How can a small helical binder cover a surface where greasy side chains lie among charged ones? Burying hydrocarbon is generally favorable, but a charge stripped of its water needs a partner. This site on an HD domain-containing protein poses that problem, mixing phenylalanine, isoleucine and leucine with aspartate, glutamate and lysine.

Target sequence: MEKITEIIAFAKNKLQDDLTGHGFDHAKRVATLASQIAEGEKAQVDKIVLLAAAYLHDTIDDKVVADVTVAISELQQFLQEIGLTVQQQEEIIFIITNMSFSNELGKKVALTAAGQIVQDADRLEALGAIGILRTAYFGGSHQHPLHDPTIKPVNLTNKQEYRKASTVINHFYEKLFLLPDKMNTQTAYHEAMRRQKFMEEFLKEFYQEWEPEEFDRL

Starting minibinder: MSPEEREKKLRKAATNFGINISYFSRQAQDAADAGDPDASKENAQLAVDYASDFIEFIEENMS

This is the structural model for those sequences.
């Protein structure tokens, strides 16, 4: 447990100034969700690996750091200095790099059991009430309009680079509502569906307010 | 893409390929040490696959 305290302190130091929704509060919730998923699955995973990957996954993200290679080297040195085993160090780095870099390799990487749980926990943060706010915050920072009925959601594929026009609302359909089916665990799938149902209720209300002449009497 | 952005992208990808190759090589060694030759072979093959992907990435992204 002293090792986890040092990992938390490291993550807090690296993430405390982030205002993009990838800050330390996000990392802490991912760690909590990962523990809850592991418990619900009765998973046999190394708890240090699980929590470390959760707390540290954004510390090497290129939205957070200027030089990802330097960040990885610094993290590797830190994990060694606090006395994790070589196996623990390698699995943590494997998980977080493949969570962060998978789009750039163009090939899906099979994660470990701990990595799958952390990935599920991270994906849950894109859903529900928190997910709605994070999506709006991201859209605002990228100058996306909230909604434009003339812009239809697109089916995003590996060739999605052409799409320039995006809206906050379209992101729900284009990416977020695809996440429950991508969950690795039943525990995360169940929670993802609960959060998606809330988001669908939000959208129903949003459309009602967007066209205020048509009130839903029921 | 600027030369600087291209260099950062190449170094990032090379780092990830290197991490994956090393990870699966370790898993192959650990499986052999545990007396599981089928798992050892499967992990060794994954390391080879990532090394091949790395070579292909270099060829596609460098002149």
């Amino acid at each position: 447990m002293e090792k986890i305290t040092e990992i938390i302190a490291f993550a807090k130091n690296k993430l405390q100034d982030d205002l993009t929704g990838h800050g330390f509060d996000h990392a802490k919730r991912v760690a909590t969700l990962a523990s809850q998923i592991a418990e619900g699955e009765k998973a046999q995973v190394d708890k240090i690996v699980l929590l470390a990957a959760a707390y540290l996954h954004d510390t090497i993200d290129d939205k957070v750091v200027a030089d990802v290679t330097v960040a990885i080297s610094e993290l590797q040195q830190f994990l060694q200095e606090i006395g994790l085993t070589v196996q623990q160090q390698e699995e943590i780095i494997f998980i977080i790099t493949n969570m962060s870099f998978s789009n750039e390799l163009g090939k899906k990487v099979a994660l470990t059991a701990a990595g799958q749980i952390v990935q599920d926990a991270d994906r849950l943060e894109a859903l529900g009430a928190i997910g709605i706010l994070r999506t709006a915050y991201f859209g605002g920072s990228h100058q996306h309009p909230l909604h434009d009925p003339t812009i239809k959601p697109v089916n995003l594929t590996n060739k999605q680079e052409y799409r320039k026009a995006s809206t906050v609302i379209n992101h729900f359909y284009e990416k977020l509502f695809l996440l429950p089916d991508k969950m690795n665990t039943q525990t995360a799938y169940h929670e993802a569906m609960r959060r998606q149902k809330f988001m669908e209720e939000f959208l129903k209300e949003f459309y009602q307010e967007w066209e205020p002449e048509e009130f839903d009497r029921l | 893409m600027s030369p600087e952005e291209r260099e950062k992208k190449l170094r990032k990808a090379a780092t990830n390929f290197g991490i994956n190759i090393s990870y699966f090589s370790r898993q192959a060694q650990d499986a052999a040490d545990a007396g599981d030759p089928d798992a050892s072979k499967e992990n060794a093959q994954l390391a080879v696959d990532y090394a091949s992907d790395f070579i292909e990435f270099i060829e596609e992204n460098m002149s």

All structures and binding outcomes here are computed, not measured. Each design is made from and compared with the template, the best design so far. Edits always refer to the binder.

Is F57W harmful or helpful?

Prediction: Neither, apparently, so the template stays. Position 57, on the binder's second helix, makes no steady target contact as either phenylalanine or tryptophan. Elsewhere, binder T15 and Y23 gain packing against target I72 and E91, respectively, without evident benefit.

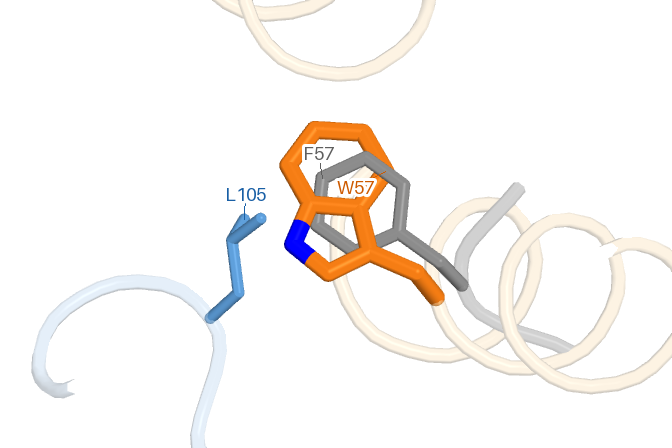
F57W near target L105, with the old side chain gray, the new one orange and target residues blue. The close-ups each come from a single predicted structure, whose polar contacts are dashed; the description keeps to bonds found in a majority of the models.

How does K8H/F24W/Y50E rate as a modification?

Prediction: Neutral, most likely, and it is not kept. Position 8 only grazes the target either way, and both rings at 24 rest on target F94. Y50E trades packing on target V109 for a salt bridge to K107, while binder D53 loses its own bridge to that lysine, so gain and loss may cancel.

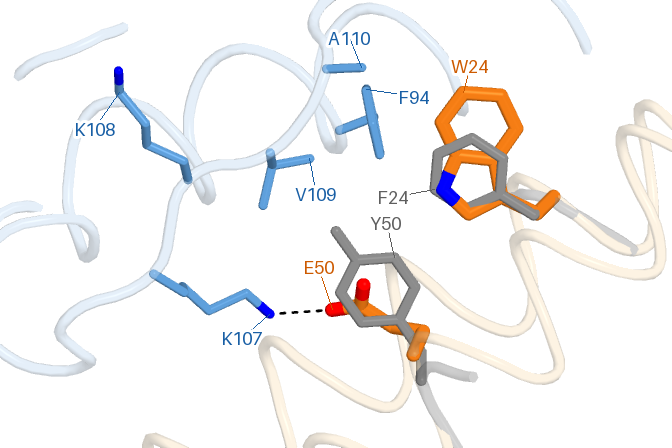
Y50E and F24W with target F94, K107 and V109.

If I introduce R11Y/A13M/Y23P, does binding go down?

Prediction: Yes, modelled binding drops sharply, and the binder cannot be placed reliably. In the template, R11 pairs with target D67, A13 brushes target L105, and Y23 lies against target E90 and F94. Losing the charge and putting proline inside a helix are both plausible causes.

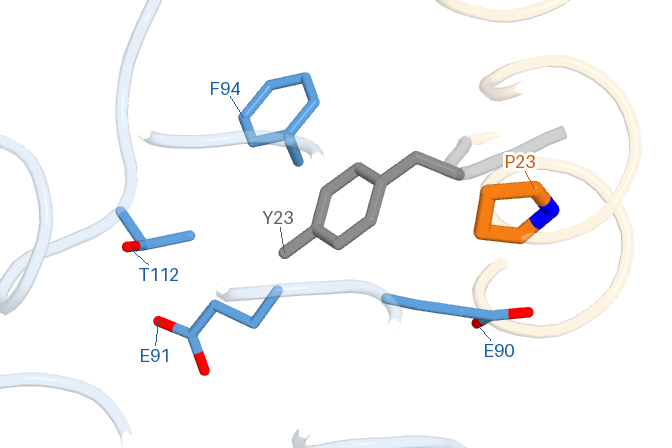
Y23P laid onto the template's pose, with target E90, E91 and F94.

Could Y50V weaken the interaction with the target?

Prediction: Unlikely; it should strengthen it. Tyrosine packs against target V109, which the smaller valine hardly reaches. Binder F24 now meets that residue, binder F57 replaces F17 against target L105, and binder Y23 adds target E91. Removing bulk may let other side chains settle. This design becomes the template.

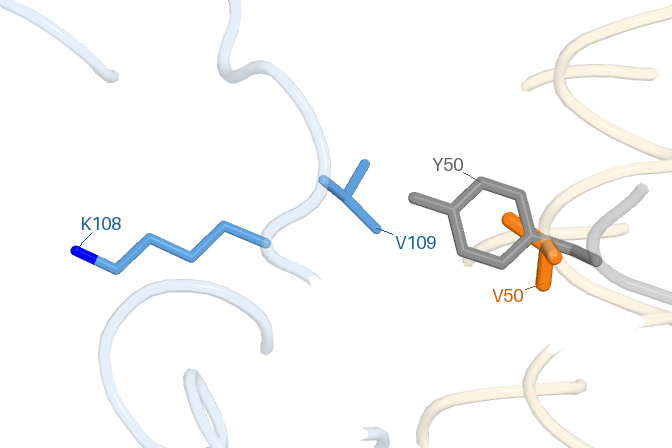
Y50V beside target K108 and V109.

Does R11K/Y23I/D30Q make the binder stick better?

Prediction: No, expected binding is far worse, with no dependable pose. R11K keeps the charge that pairs with target D67, and binder D30 only skims target Q87. Suspicion therefore falls on losing the Y23 ring, which spans target E90, E91, F94 and T112, though that edit is not isolated.

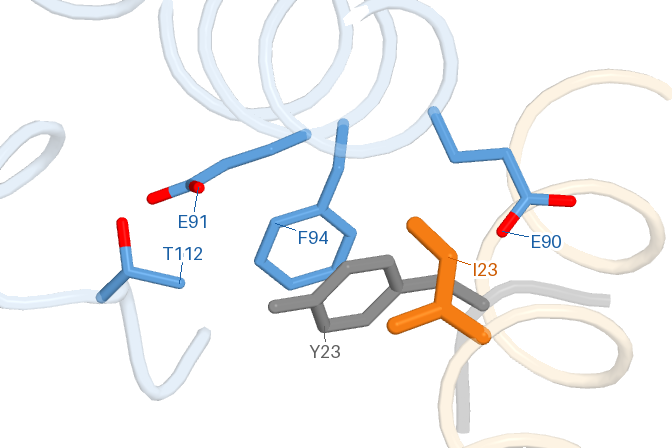
Y23I with target E90, E91, F94 and T112.

Would N16F help or harm?

Prediction: Apparently neither, and the template stands. On the first helix, asparagine touches target F101 and L105, and phenylalanine adds T97, N98 and S102. Binder I19 meanwhile loses target T97, so the ring may partly redistribute packing that already exists.

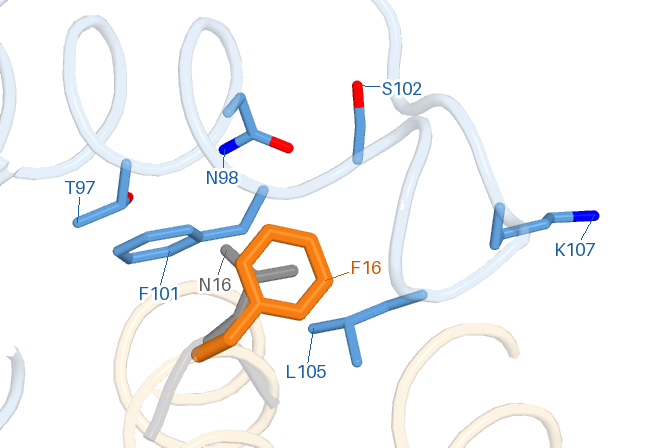
N16F among target T97, N98, F101, S102 and L105.

How would you rate N16V/N20I/Y23L for binding?

Prediction: Very harmful, most likely, and no convincing complex emerges. In the template, N16 touches target F101 and L105, N20 and Y23 both lean on target F94, and N20 hydrogen-bonds to target N98. Isoleucine cannot make that bond and leucine lacks tyrosine's flat face, either of which might matter.

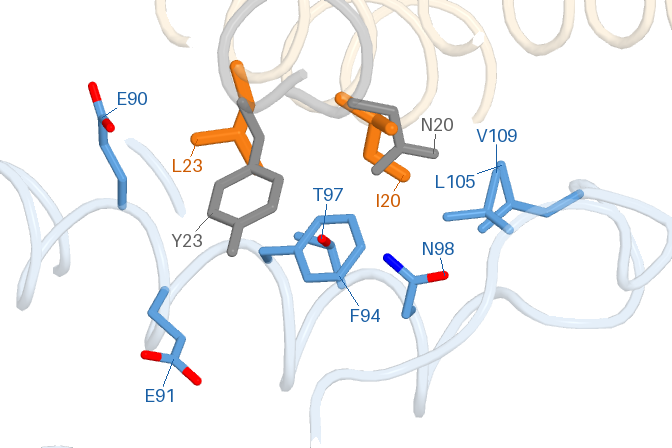
Y23L and N20I with target E90, F94 and N98.

If I make N16V/I55V/F57W, does binding fall?

Prediction: No, computed binding goes up. V16 retains target F101 and L105 and adds T97, while binder K8 gains a hydrogen bond to the backbone of target A66. Position 55 has no steady contact before or after, and 57 loses target L105. Compact, nonpolar valine plausibly suits its largely greasy surroundings, but the credit cannot be divided. All three edits enter the template.

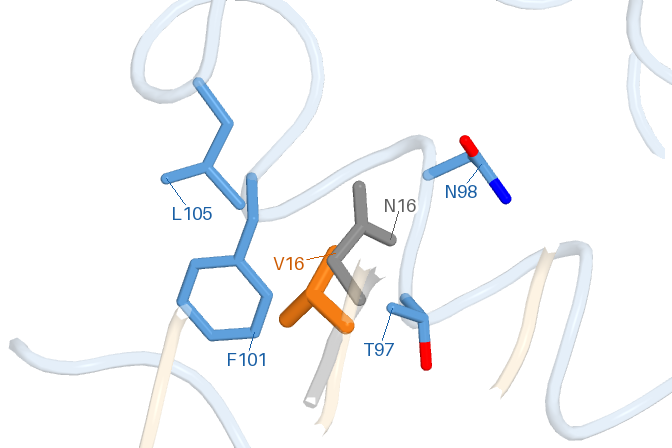
N16V with target T97, N98, F101 and L105.

Might F17Y weaken the interaction?

Prediction: Unlikely; it should stay similar. Both rings lie against target L105, and tyrosine adds a hydrogen bond to its backbone. That bond may only repay the cost of taking the hydroxyl out of water. The template keeps F17.

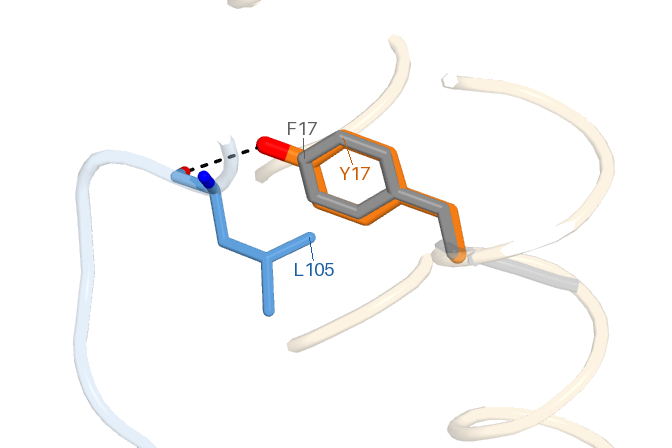
F17Y beside target L105.

Would K8V/K12N/Y23K give the binder a better grip?

Prediction: No, modelled binding is much worse, and the pose shifts. V8 loses the hydrogen bond to target A66. N12 still touches target V68 but gives up salt bridges to D62 and E104. K23 keeps target E90 but loses F94, suggesting that a positive charge near the glutamates is no substitute for a ring.

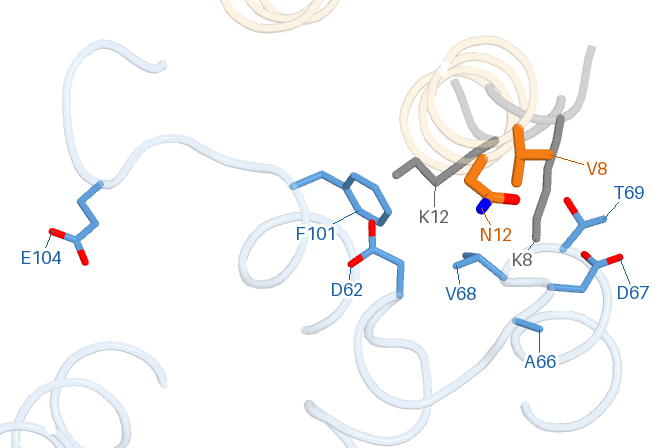
K12N and K8V with target D62, A66, V68 and E104.

Is K8E/A13M/R26E helpful or harmful?

Prediction: Very harmful, apparently. E8 loses the bond to target A66 and sits near D67, while E26 faces target E90, formerly arginine's salt-bridge partner. M13 gains packing on target F101 and E104, but binder K12 loses its bridge to the latter. Repulsion between acids probably outweighs the added packing.

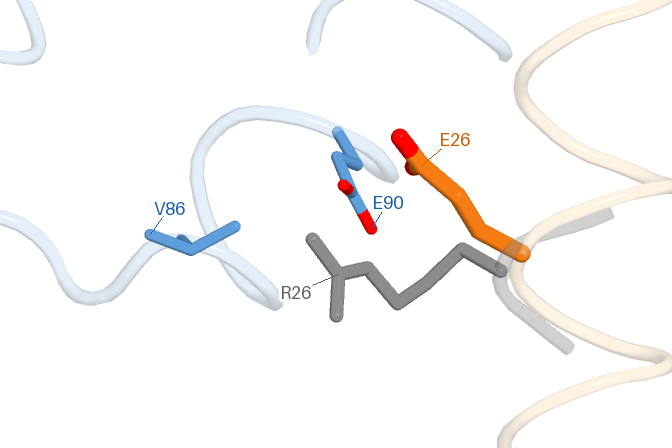
R26E with target V86 and E90.

Does binding go down if I introduce V16S/I19V/Y23K?

Prediction: Yes, it is expected to fall steeply, and no pose is trustworthy. In the template, V16 covers target T97, F101 and L105, I19 covers target I72, I93 and T97, and Y23 covers target E90 and F94. Making all three smaller or more polar probably strips away too much hydrophobic surface.

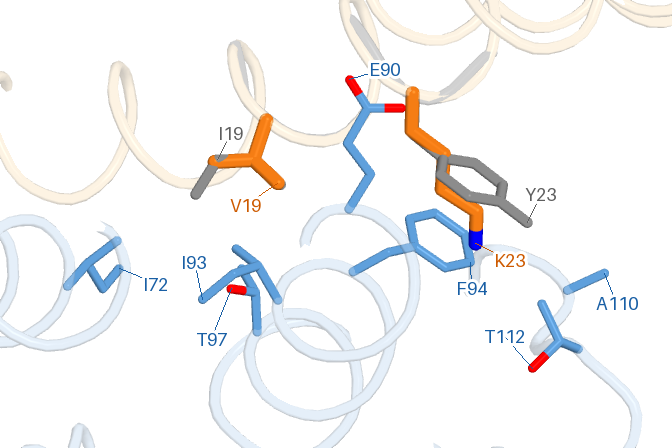
Y23K and I19V laid onto the template's pose, with target I72, E90, I93 and F94.

Could K8I/F17L/I19W loosen the binder's hold?

Prediction: Yes, it likely weakens it greatly. Positions 8 and 17 lose target A66 and L105, respectively. W19 keeps target I72 and I93 but exchanges T97 for Q76, perhaps because it is too bulky for isoleucine's place. A new salt bridge from binder E56 to target K107 does not rescue the design.

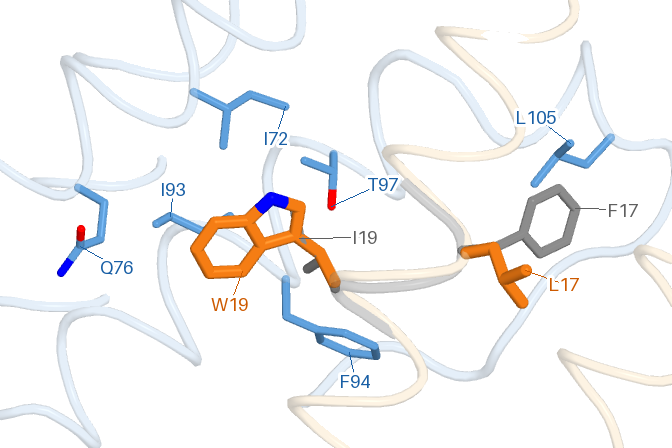
I19W and F17L with target I72, Q76, I93 and L105.

Does the binder stick better with K12L/V16Q/Y23E?

Prediction: No, computed binding is far worse. L12 touches target V68 and E104 but cannot form lysine's salt bridges. Q16 hydrogen-bonds to target T97 while losing F101. E23 still reaches target F94 but brings a negative charge beside E90. Poorer charge matching at both positions 12 and 23 probably contributes.

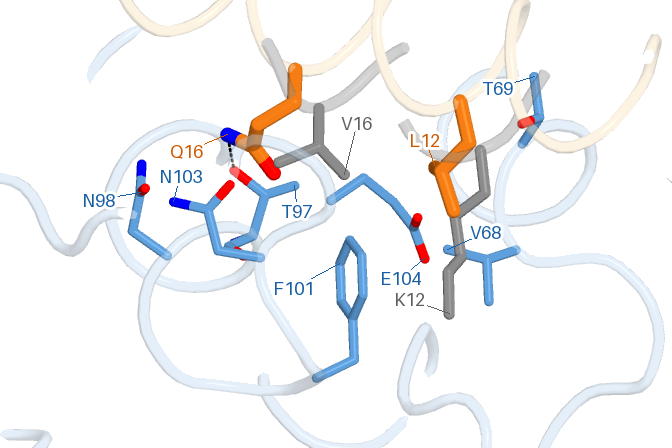
K12L and V16Q with target V68, T97, F101 and E104.

Does V50S harm or help?

Prediction: It helps, apparently. Neither residue contacts the target steadily, so direct contacts do not explain the gain. Elsewhere, binder K12, Y23 and D53 pick up packing on target F101, E91 and K107, respectively, but the same contacts appear with F17Y to no advantage. S50 joins the template.

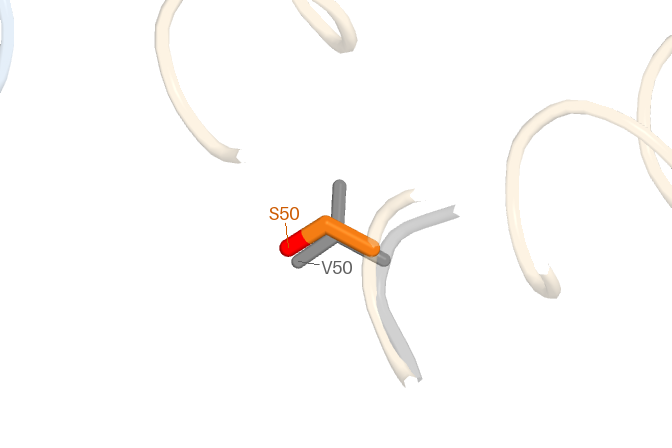
V50S, with no target residue close enough to be drawn.

What rating does K12S/A13Y/F17P earn?

Prediction: Strongly harmful, most likely. S12 loses the bridges to target D62 and E104 and the packing on V68 and F101. Y13, like alanine, only grazes the target. P17 loses target L105 and may distort the first helix, where K8 and R11 also lose their links to target A66 and D67.

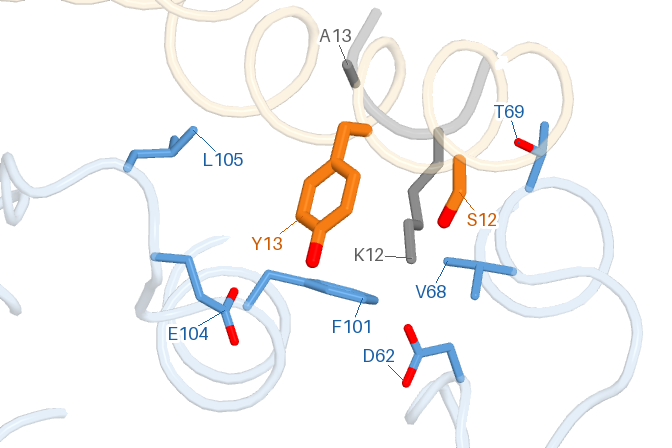
K12S and A13Y with target D62, V68, F101 and E104.

The best design overall is the template produced by V50S. It differs from the start by N16V/Y50S/I55V/F57W and is predicted to bind far better, with a confidently modelled interface.

Final sequence: MSPEEREKKLRKAATVFGINISYFSRQAQDAADAGDPDASKENAQLAVDSASDFVEWIEENMS

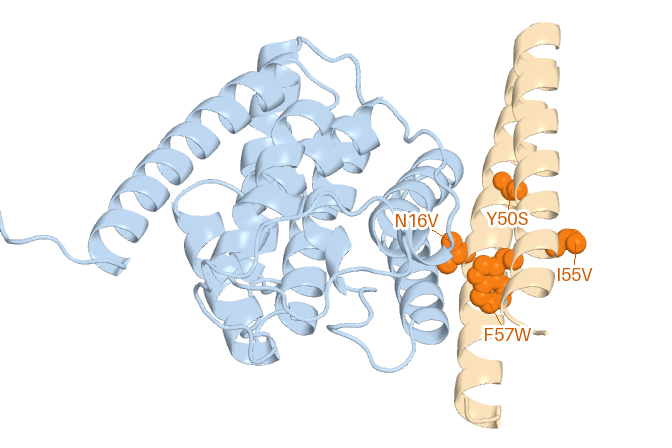
The final complex, with the target pale blue, the binder pale orange and side chains that differ from the start as orange spheres.

The predictions favor a binder whose first helix carries the interface, with a hydrophobic middle and positive charges at either end. In the middle, they favor medium-sized nonpolar side chains: V16 against target T97, F101 and L105, and I19 against target I72 and I93. Aromatic rings surround these, with F17 on target L105, and Y23 and F24 on target F94. Binder T15 and N20 supply hydrogen bonds to target T69 and N98. At one end, K8 bonds to the backbone of target A66, R11 pairs with target D67, and K12 with target D62 and E104. At the other, R26 pairs with target E90. On the second helix, the predictions prefer a small residue at 50.

They argue against acids facing the target's acids, proline within the first helix, and replacing K12, I19 or Y23, although each warning rests on designs with several edits. Larger rings at 16, 17 or 57 bring no predicted gain on their own.